# Reshaping a helical minibinder for a bacterial phosphoesterase

The target is a bacterial phosphoesterase, or possibly one domain of it.

Target sequence: MLLIGVTGDTHNNLKNISKICDLFNQANPSLVIHTGDITLPKSLVAFSKLEIPLIGVFGNNDLEEKEALLIESKKFNFELYSEPYFFKKDNFKFAIIHHPELIDKKMTKEMDFIFHGHTHRYRSEIVNKALIFNPGECAGILTGKNHIGLVDTKTKESKIISF

Starting binder, 75 residues: GPPTPEERRLEVEKDRLGDEVYHQHDQFAEAEDRYEAAVANGDPRTGALLARKERKQREYEEAGRAWQAVVEALQ

Folding the sequences together gives this model.
């Protein structure tokens, strides 16, 4: 069983990032996905207490800090890429995207999982074979409600942890 | 019941302004970070960086008020 943690749009909320790391460390997924909008290197330092590998993409608010984020990420077990980023793990195909507008019909037919950010809104739906998933807001700026996701790759079931 | 045309317009504007709030928040966070680093390093530009930080703070607060006004209009 492969459990994937999903977060994103953390927007330098260091307190919430610390809580996110505690929740993922307790749930112990095999991988954590960050869907972008990090946005300062100090946020990656806050993520350093995470005991699980992190793969992420840059969002629209990361671009001015991209080089500094890349330098800081090399100090940790974090990989950061330009969106869309595609990879395979345990015979499943994944896409990480910040802007959901990049999701097209070909992607939903070819990918098993598509994780996206940007909207700050919960999304969990199957289109063709792909589970498209966004756990919702976790920086607390607009609603004050915070969420992270756990996804079971074999069943395509998702769980939200709220804090 | 289905949203009216005005409610749909306001929902689109709320989303646009929400994006702006997050953008301005991040701009203010960057300005704070630069100011704090300048203070820690004894940088002679601390006065200018404080002024920039204070301007970014006001811009963030203005974005928040604009978003909140649309939220209230939708109630």
């Amino acid at each position: 069983m492969l459990l994937i943690g999903v977060t994103g749009d953390t927007h330098n909320n260091l307190k919430n990032i610390s809580k996110i790391c505690d929740l993922f460390n307790q749930a112990n997924p095999s991988l954590v996905i960050h869907t972008g909008d990090i946005t300062l290197p100090k946020s990656l330092v806050a993520f350093s207490k995470l005991e699980i590998p992190l793969i992420g993409v840059f969002g629209n608010n990361d671009l001015e800090e991209k080089e500094a984020l890349l330098i800081e990420s090399k100090k940790f077990n974090f990989e950061l890429y330009s969106e869309p980023y595609f990879f395979k793990k345990d015979n499943f195909k994944f896409a990480i995207i910040h802007h959901p507008e990049l999701i097209d019909k070909k992607m939903t037919k070819e990918m098993d999982f598509i994780f996206h950010g940007h909207t700050h809104r919960y999304r969990s739906e199957i289109v063709n074979k792909a589970l498209i998933f966004n756990p919702g807001e976790c920086a607390g700026i607009l609603t004050g409600k915070n969420h992270i996701g756990l996804v079971d790759t074999k069943t395509k079931e998702s769980k939200i942890i709220s804090f | 019941g289905p949203p009216t045309p005005e409610e749909r317009r306001l929902e689109v504007e709320k989303d646009r302004l929400g994006d702006e709030v997050y953008h301005q928040h991040d701009q203010f966070a960057e300005a704070e970070d630069r100011y704090e680093a300048a203070v820690a390093n004894g940088d002679p530009r601390t006065g200018a960086l404080l002024a920039r930080k204070e301007r970014k703070q006001r811009e963030y607060e203005e974005a928040g008020r604009a978003w909140q006004a649309v939220v209230e209009a939708l109630q």

The target's site consists mostly of loops, which hold His11, Asp37 to Leu40, Glu64, Glu65, His118 to Arg121 and Glu137 to Leu142, alongside the helical Asn60 and Asn61. The binder faces it mainly with its first helix.

None of these binders has been made or tested; every structure and binding effect is a prediction. All mutations are in the binder, and each variant is built on and compared with the baseline, the best design so far.

## D19K and Q27H

Problem: What happens when two first-helix residues become lysine and histidine?

Solution: Predicted affinity hardly moves, and the starting design remains the baseline. Binder Lys19 packs against target His118, which Asp19 only grazed, while His27 gives up Gln27's faint contact with target Glu64. Binder Asp26 gains a hydrogen bond to target Asn61, without a net benefit.

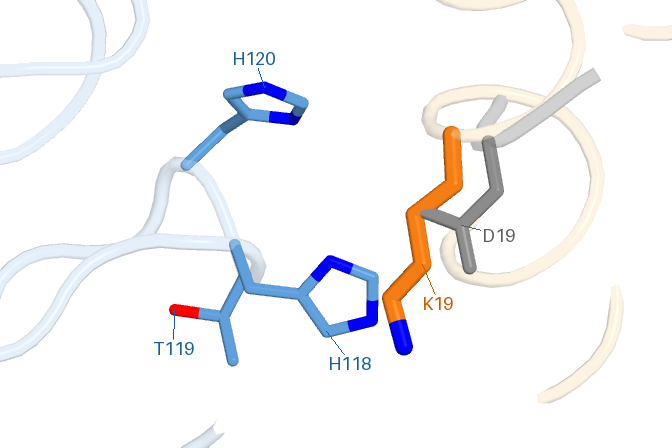
D19K near target His118, Thr119 and His120, with the old side chain gray, the new one orange and target residues blue. Throughout, dashed lines are the polar contacts of just the one model drawn; the text counts only contacts that most of the models share.

## D19I and E72A

Problem: How does the binder fare with two acids made nonpolar?

Solution: Predicted affinity rises, and this variant becomes the baseline. Binder Ile19 rests on target His118, plausibly a better partner for the ring than a short acid. Binder Tyr22 gains a hydrogen bond to the target's Gly140 backbone, and Asp26 gains one to target Asn61. Position 72, in the second helix, makes no steady contact either way, though its contribution cannot be separated.

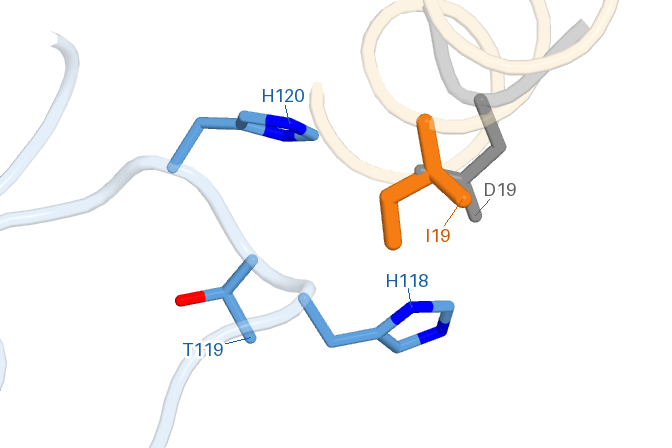
D19I beside target His118, Thr119 and His120.

## D15E and E30D

Problem: What comes of lengthening one acid and shortening another?

Solution: The score is essentially level, so the baseline stands. Binder Glu15 keeps the salt bridge to target Arg121 but packs on Thr119 instead. Asp30 withdraws from target Leu40 and from the like charges of Glu64 and Glu65, while binder His25 and Asp33 also lose packing. Reduced repulsion may offset the lost contact.

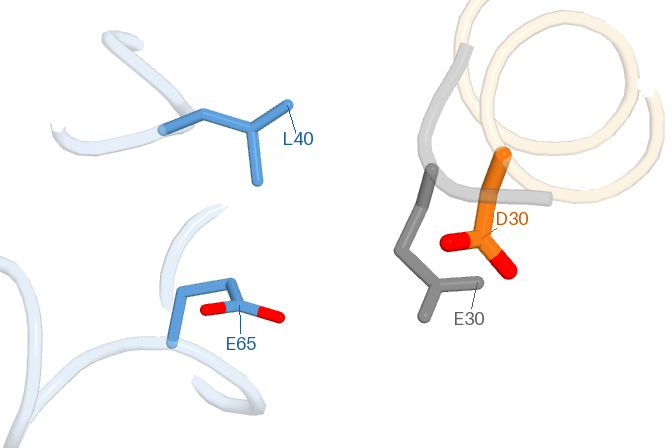
E30D with target Leu40 and Glu65.

## D26E, E30S and W67Y

Problem: How do a longer acid, a serine and a smaller aromatic work together?

Solution: They are predicted to weaken binding greatly and are discarded. Binder Glu26 keeps Asp26's hydrogen bond to target His11 but trades the one to Asn61 for Asn12 and Thr39. Ser30 leaves target Leu40, and binder His25 and Asp33 lose their packing on His11 and Leu40. Tyr67, like Trp67, contacts target Leu142. The longer acid may displace the helix, but no mutation is isolated.

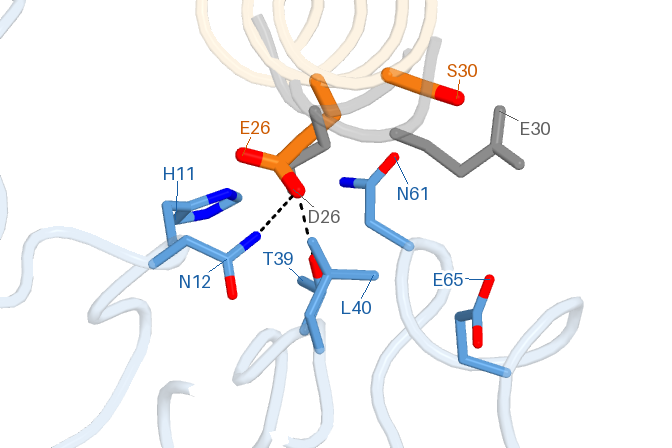
D26E and E30S among target His11, Asn12, Thr39, Leu40, Asn61 and Glu65.

## I19Y and Y22V

Problem: What if position 19 gains a tyrosine and position 22 loses one?

Solution: By the model, this variant is far less likely to bind, and the baseline holds. Binder Tyr19 still packs on target His118. Tyr22 lay among target His11, His120, Glu137, Ala139, Ile141 and Leu142, hydrogen bonding to Glu137 and the backbone of Gly140 and Ile141. Val22 loses those bonds and no longer reaches Glu137 or Ala139, the likeliest cause.

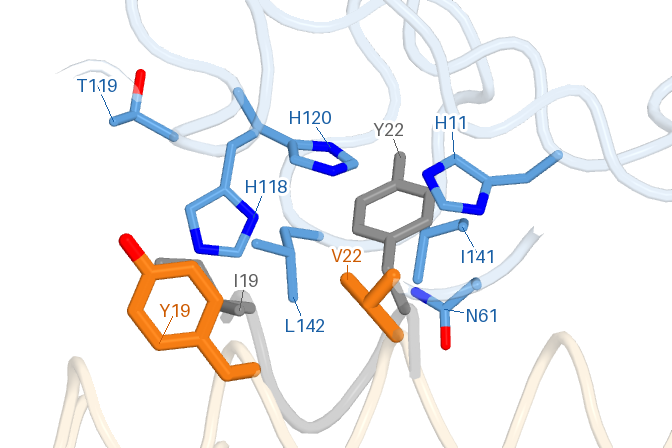
Y22V and I19Y near target His11, His118, His120, Ile141 and Leu142.

## I19D and D33S

Problem: What follows from restoring Asp19 and placing serine at 33?

Solution: Predicted affinity falls, and neither mutation is kept. Binder Asp19 only brushes target His118, and Tyr22 loses its bond to the target's Gly140 backbone. Small, neutral Ser33 gives up the salt bridge to target Lys42 and most contact with Leu40. Either position could account for the decline.

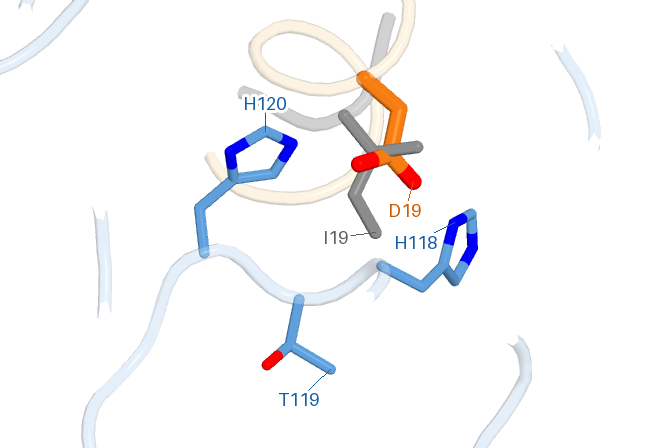
I19D beside target His118, Thr119 and His120.

## D15E, H23Y and D33W

Problem: How do two new aromatics and a longer acid affect the first helix?

Solution: The combination is computed to be unfavorable and is dropped. Binder Glu15 retains the bridge to target Arg121, but Tyr23 loses His23's hydrogen bond to target Asn61. Trp33 packs on target Leu40 without bridging to Lys42, and binder Glu30 leaves Leu40. A new salt bridge from binder Arg34 to target Glu65 apparently cannot compensate.

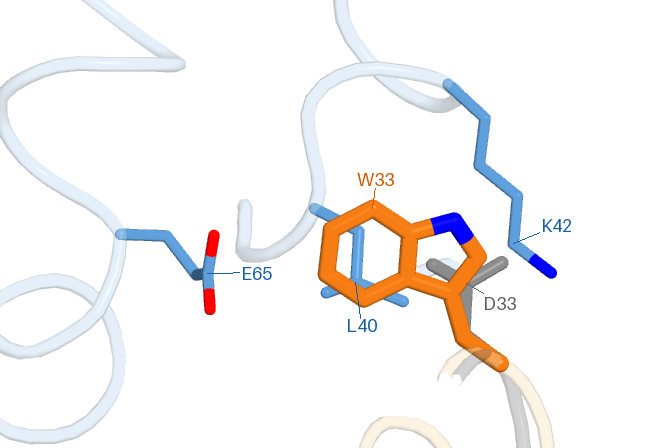
D33W with target Leu40, Lys42 and Glu65.

## H25E and E36L

Problem: What is the effect of an acid at 25 and leucine at 36?

Solution: Predicted affinity drops sharply, with no reliable placement of the binder, so the baseline stays. Binder His25 packed against target His11 and Ile141, whereas Glu36 merely skimmed target Lys42. Exchanging a packed ring for a charge seems the more probable cause, though the new contacts are unknown.

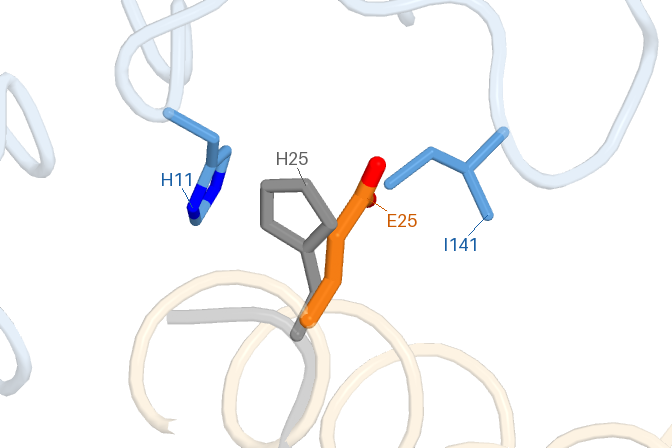
H25E near target His11 and Ile141, with the variant overlaid on the baseline's pose.

## I19M and D26E

Problem: What do longer side chains at 19 and 26 do?

Solution: The variant is far inferior by the score and is set aside; the model cannot dock it with confidence. Binder Ile19 lay on target His118, and Asp26 fitted against target His11, Thr39 and Asn61. Both variants containing Glu26 fare badly, hinting that an extra methylene fits poorly, although Met19 may contribute.

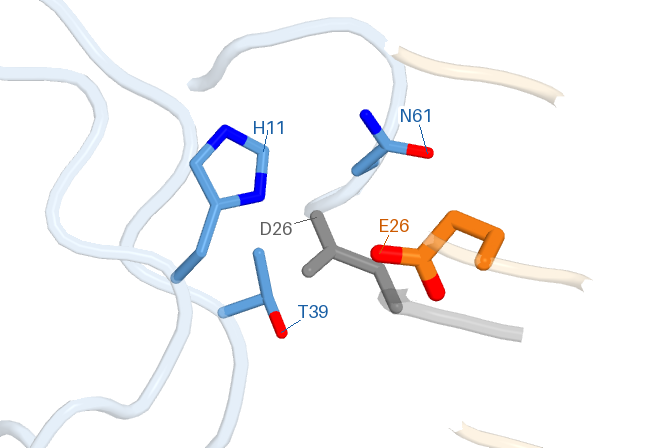
D26E with target His11, Thr39 and Asn61.

## D26Q and A29L

Problem: How does an amide at 26 perform alongside leucine at 29?

Solution: Binding is predicted to weaken severely, leaving the baseline in place. The binder adopts a different pose, with Gln26 hydrogen bonding to target Asn12 instead of His11 and Asn61. Leu29 finds no steady partner, where Ala29 lightly touched target Leu40. Removing Asp26's charge near target Asp37 brings no rescue, perhaps because its short reach matters more.

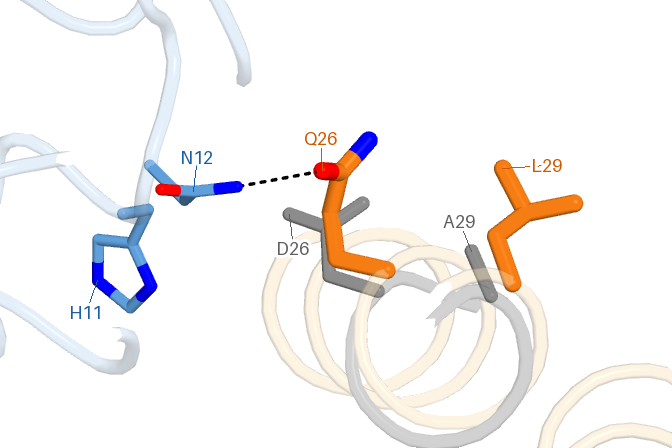
D26Q and A29L near target His11 and Asn12, with the old binder overlaid on the new pose.

## K14R and W67Y

Problem: What results from a conservative mutation in each helix?

Solution: This variant is more likely to bind, by the model, and becomes the baseline. Binder position 14 has no steady target contact before or after, and Tyr67 packs on target Leu142 as Trp67 did. The contacts do not explain the gain, but it suggests that W67Y was not the main liability when combined with D26E and E30S.

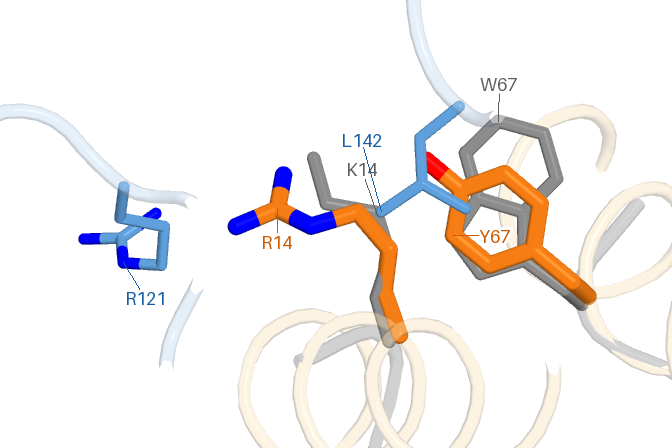
W67Y and K14R with target Arg121 and Leu142.

## Q27M and D33H

Problem: What happens with methionine at 27 and histidine at 33?

Solution: The pair is computed to be strongly unfavorable and is not kept. Binder Met27 reaches target Leu40, while His33 loses Asp33's contacts with Leu40 and Lys42. The pose shifts: binder Asp15, Ile19 and Val21 give up packing on target Arg121, His118 and Leu142, respectively. Methionine may draw the helix out of position by seeking a nonpolar partner.

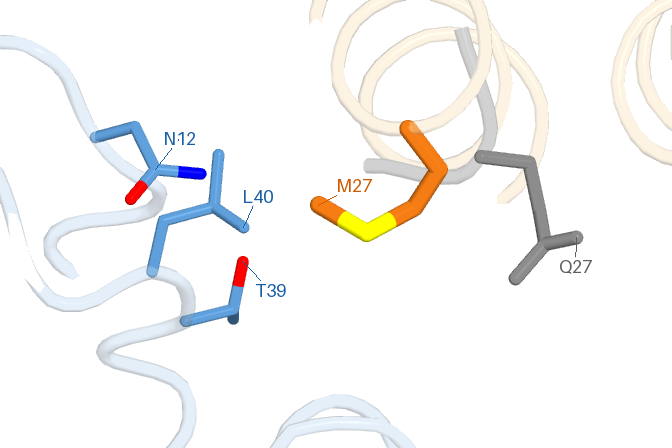
Q27M near target Asn12, Thr39 and Leu40.

## I19Q, Y22T and H25F

Problem: How does the binder respond to three mutations along one helical face?

Solution: Predicted affinity plunges, no dependable pose emerges, and the baseline is retained. The mutations replace binder Ile19 on target His118, His25 on target His11 and Ile141, and the extensively bonded Tyr22. Threonine is too short to span tyrosine's contacts, a plausible but unisolated cause.

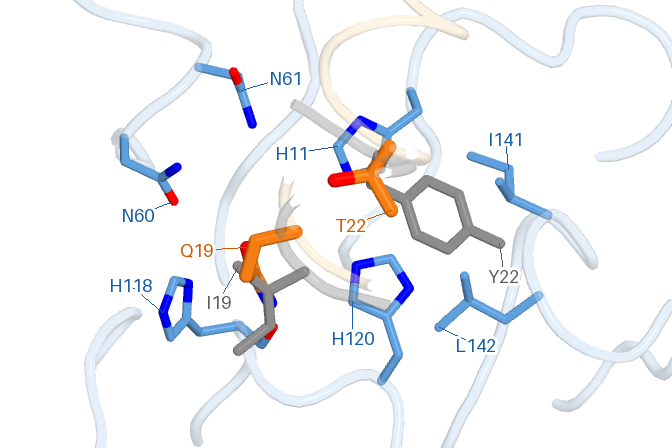
Y22T and I19Q among target His11, Asn61, His118, His120, Ile141 and Leu142.

## I19E and V21L

Problem: What do glutamate at 19 and leucine at 21 change?

Solution: Predicted binding is about the same, so the baseline continues. Binder Glu19 still packs on target His118, and Leu21 contacts target Ile141 where Val21 met Leu142. Position 19 evidently need not be nonpolar; glutamate's methylenes may supply contact that aspartate cannot.

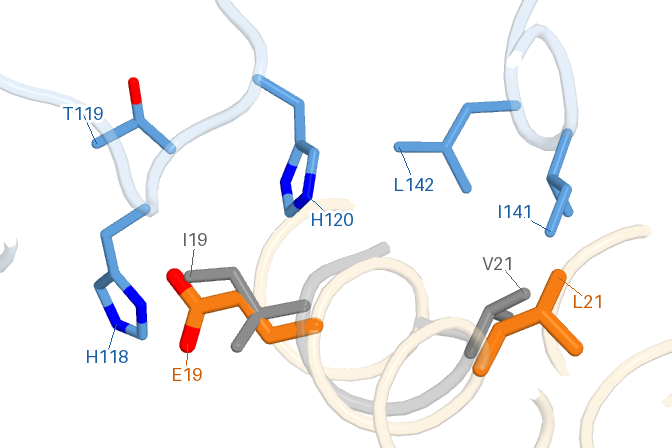
I19E and V21L near target His118, His120, Ile141 and Leu142.

## Y22F and Y60K

Problem: What if two tyrosines become phenylalanine and lysine?

Solution: The model makes binding much less likely, and the variant is dropped. Binder Phe22 preserves most of the ring packing but loses the hydrogen bonds to target Glu137, Gly140 and Ile141. Lys60, in the second helix, loses Tyr60's slight contact with target Ile141. Although binder His25 gains a bond to the target's His11 backbone, the missing hydroxyl probably outweighs it.

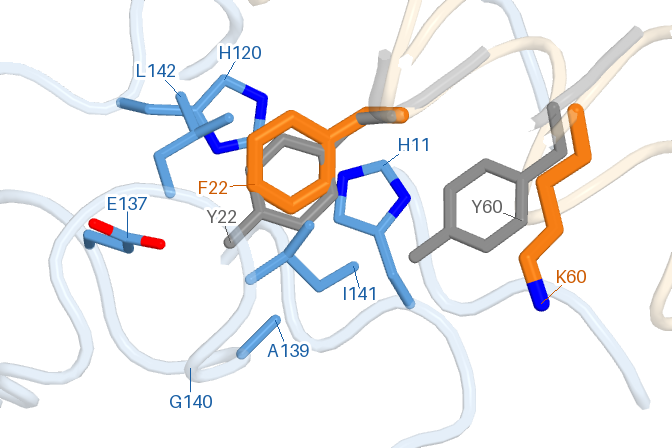
Y22F and Y60K with target His11, His120, Glu137, Gly140, Ile141 and Leu142.

## I19L and Y22K

Problem: How do leucine at 19 and lysine at 22 fare?

Solution: They are predicted to weaken binding drastically, with no trustworthy pose, and the baseline remains. Leucine resembles binder Ile19, so suspicion falls on Lys22. It could in principle pair with target Glu137, but lacks a flat ring to lie among target His11, His120 and Leu142.

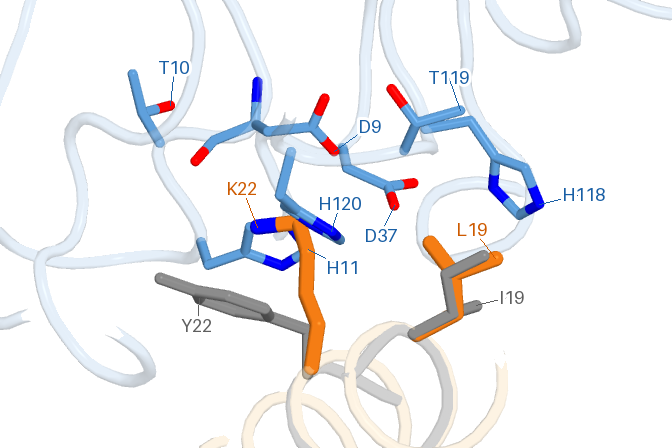
Y22K and I19L near target His11, Asp37, His118 and His120, with the variant overlaid on the baseline's pose.

## Y22F, E30T and Y60R

Problem: What does Phe22 do with threonine at 30 and arginine at 60?

Solution: By the score this variant is greatly inferior, and it is discarded. Binder Phe22 again packs without tyrosine's hydrogen bonds. Thr30 removes a charge near target Glu64 and Glu65 but makes only glancing contact, and Arg60 makes none that lasts. The hydroxyl again looks important, although both Phe22 variants also lose Tyr60.

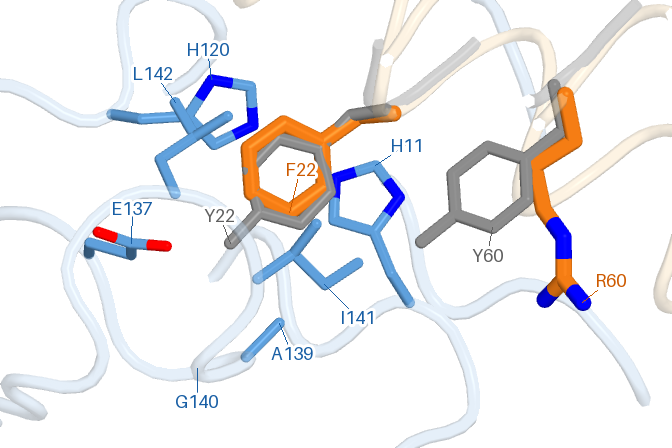
Y22F and Y60R with target His11, His120, Glu137, Gly140, Ile141 and Leu142.

## R14K and G18M

Problem: What comes of restoring Lys14 and adding a side chain at 18?

Solution: Predicted affinity declines, so the baseline is unchanged. Binder Met18 packs on target His120 and Leu142, where glycine hardly made contact, but binder His25 loses its packing on target His11. The added bulk may lift the helix. Lys14 has no steady contact, yet reverting it could also matter.

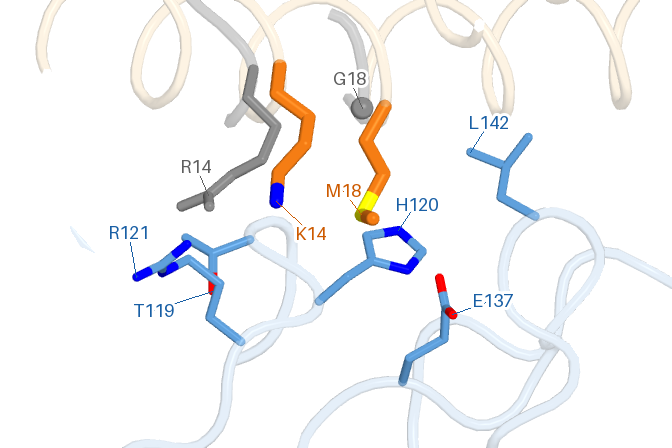
G18M and R14K near target Thr119, His120, Arg121, Glu137 and Leu142.

## E11M, E30I and D33H

Problem: What happens when three first-helix acids are replaced together?

Solution: The mutations are predicted to strengthen binding and are carried forward. Binder Ile30 packs on target Thr39 and Glu65, where Glu30 faced like charges. His33 keeps contact with target Leu40 but loses the Lys42 bridge, and Met11 makes no steady contact. Binder Gln27 gains a hydrogen bond to target Glu64, and Asp26 swaps its bond to Asn61 for Thr39. Packing in place of repulsion plausibly helps, though no mutation is isolated.

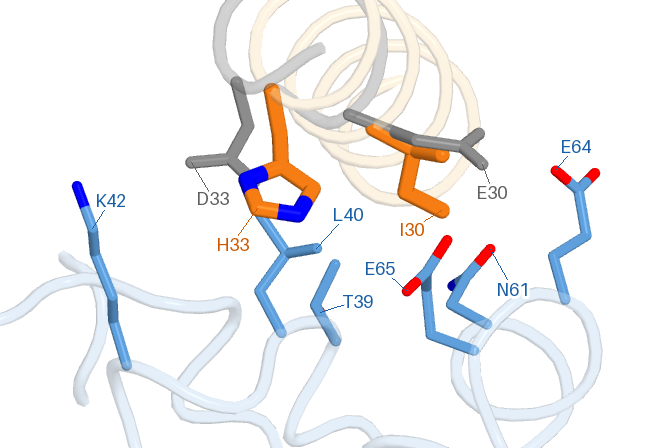
E30I and D33H among target Thr39, Leu40, Lys42, Asn61, Glu64 and Glu65.

## The resulting design

That variant is the best overall, combining E11M, K14R, D19I, E30I, D33H, W67Y and E72A. Its interface is confidently modelled, and it is predicted to be far more likely to bind than the start.

Final sequence: GPPTPEERRLMVERDRLGIEVYHQHDQFAIAEHRYEAAVANGDPRTGALLARKERKQREYEEAGRAYQAVVAALQ

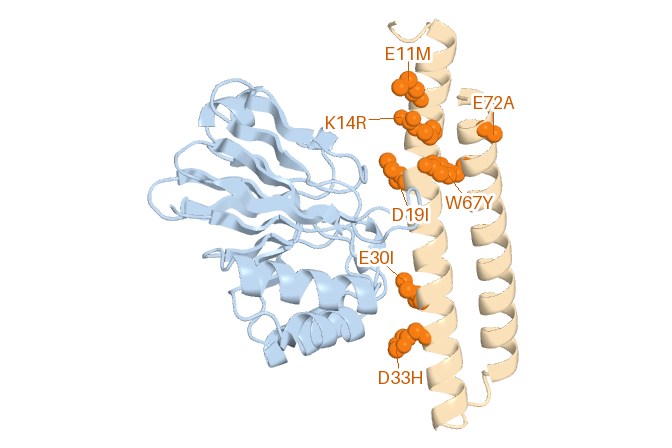
The whole final complex, with the target pale blue, the binder pale orange and side chains that differ from the start as orange spheres.

## What this target wants

The predictions favor a core of binder Tyr22, His25 and Asp26 around target His11. Tyrosine supplies both ring packing and hydrogen bonds to the target's Glu137 to Ile141 loop, histidine packs on target Ile141, and the short aspartate bonds to target His11 and Thr39. Every variant altering these positions fares far worse in the model, always alongside other mutations.

Around that core, the predictions favor an acid at binder position 15 for target Arg121, a side chain at 19 that reaches His118, and Val21 and Tyr67 against Leu142. Binder His23 and Gln27 provide hydrogen bonds to target Asn61 and Glu64. By the target's acidic Glu64 and Glu65, the best design places nonpolar Ile30 and positive Arg34, with His33 resting on target Leu40.

The predictions argue against losing Tyr22's ring or hydroxyl, lengthening Asp26 or putting an acid at 25. More tentatively, they discourage bulk at 18, tyrosine at 23 and methionine at 27, where new side chains come with the loss of established contacts.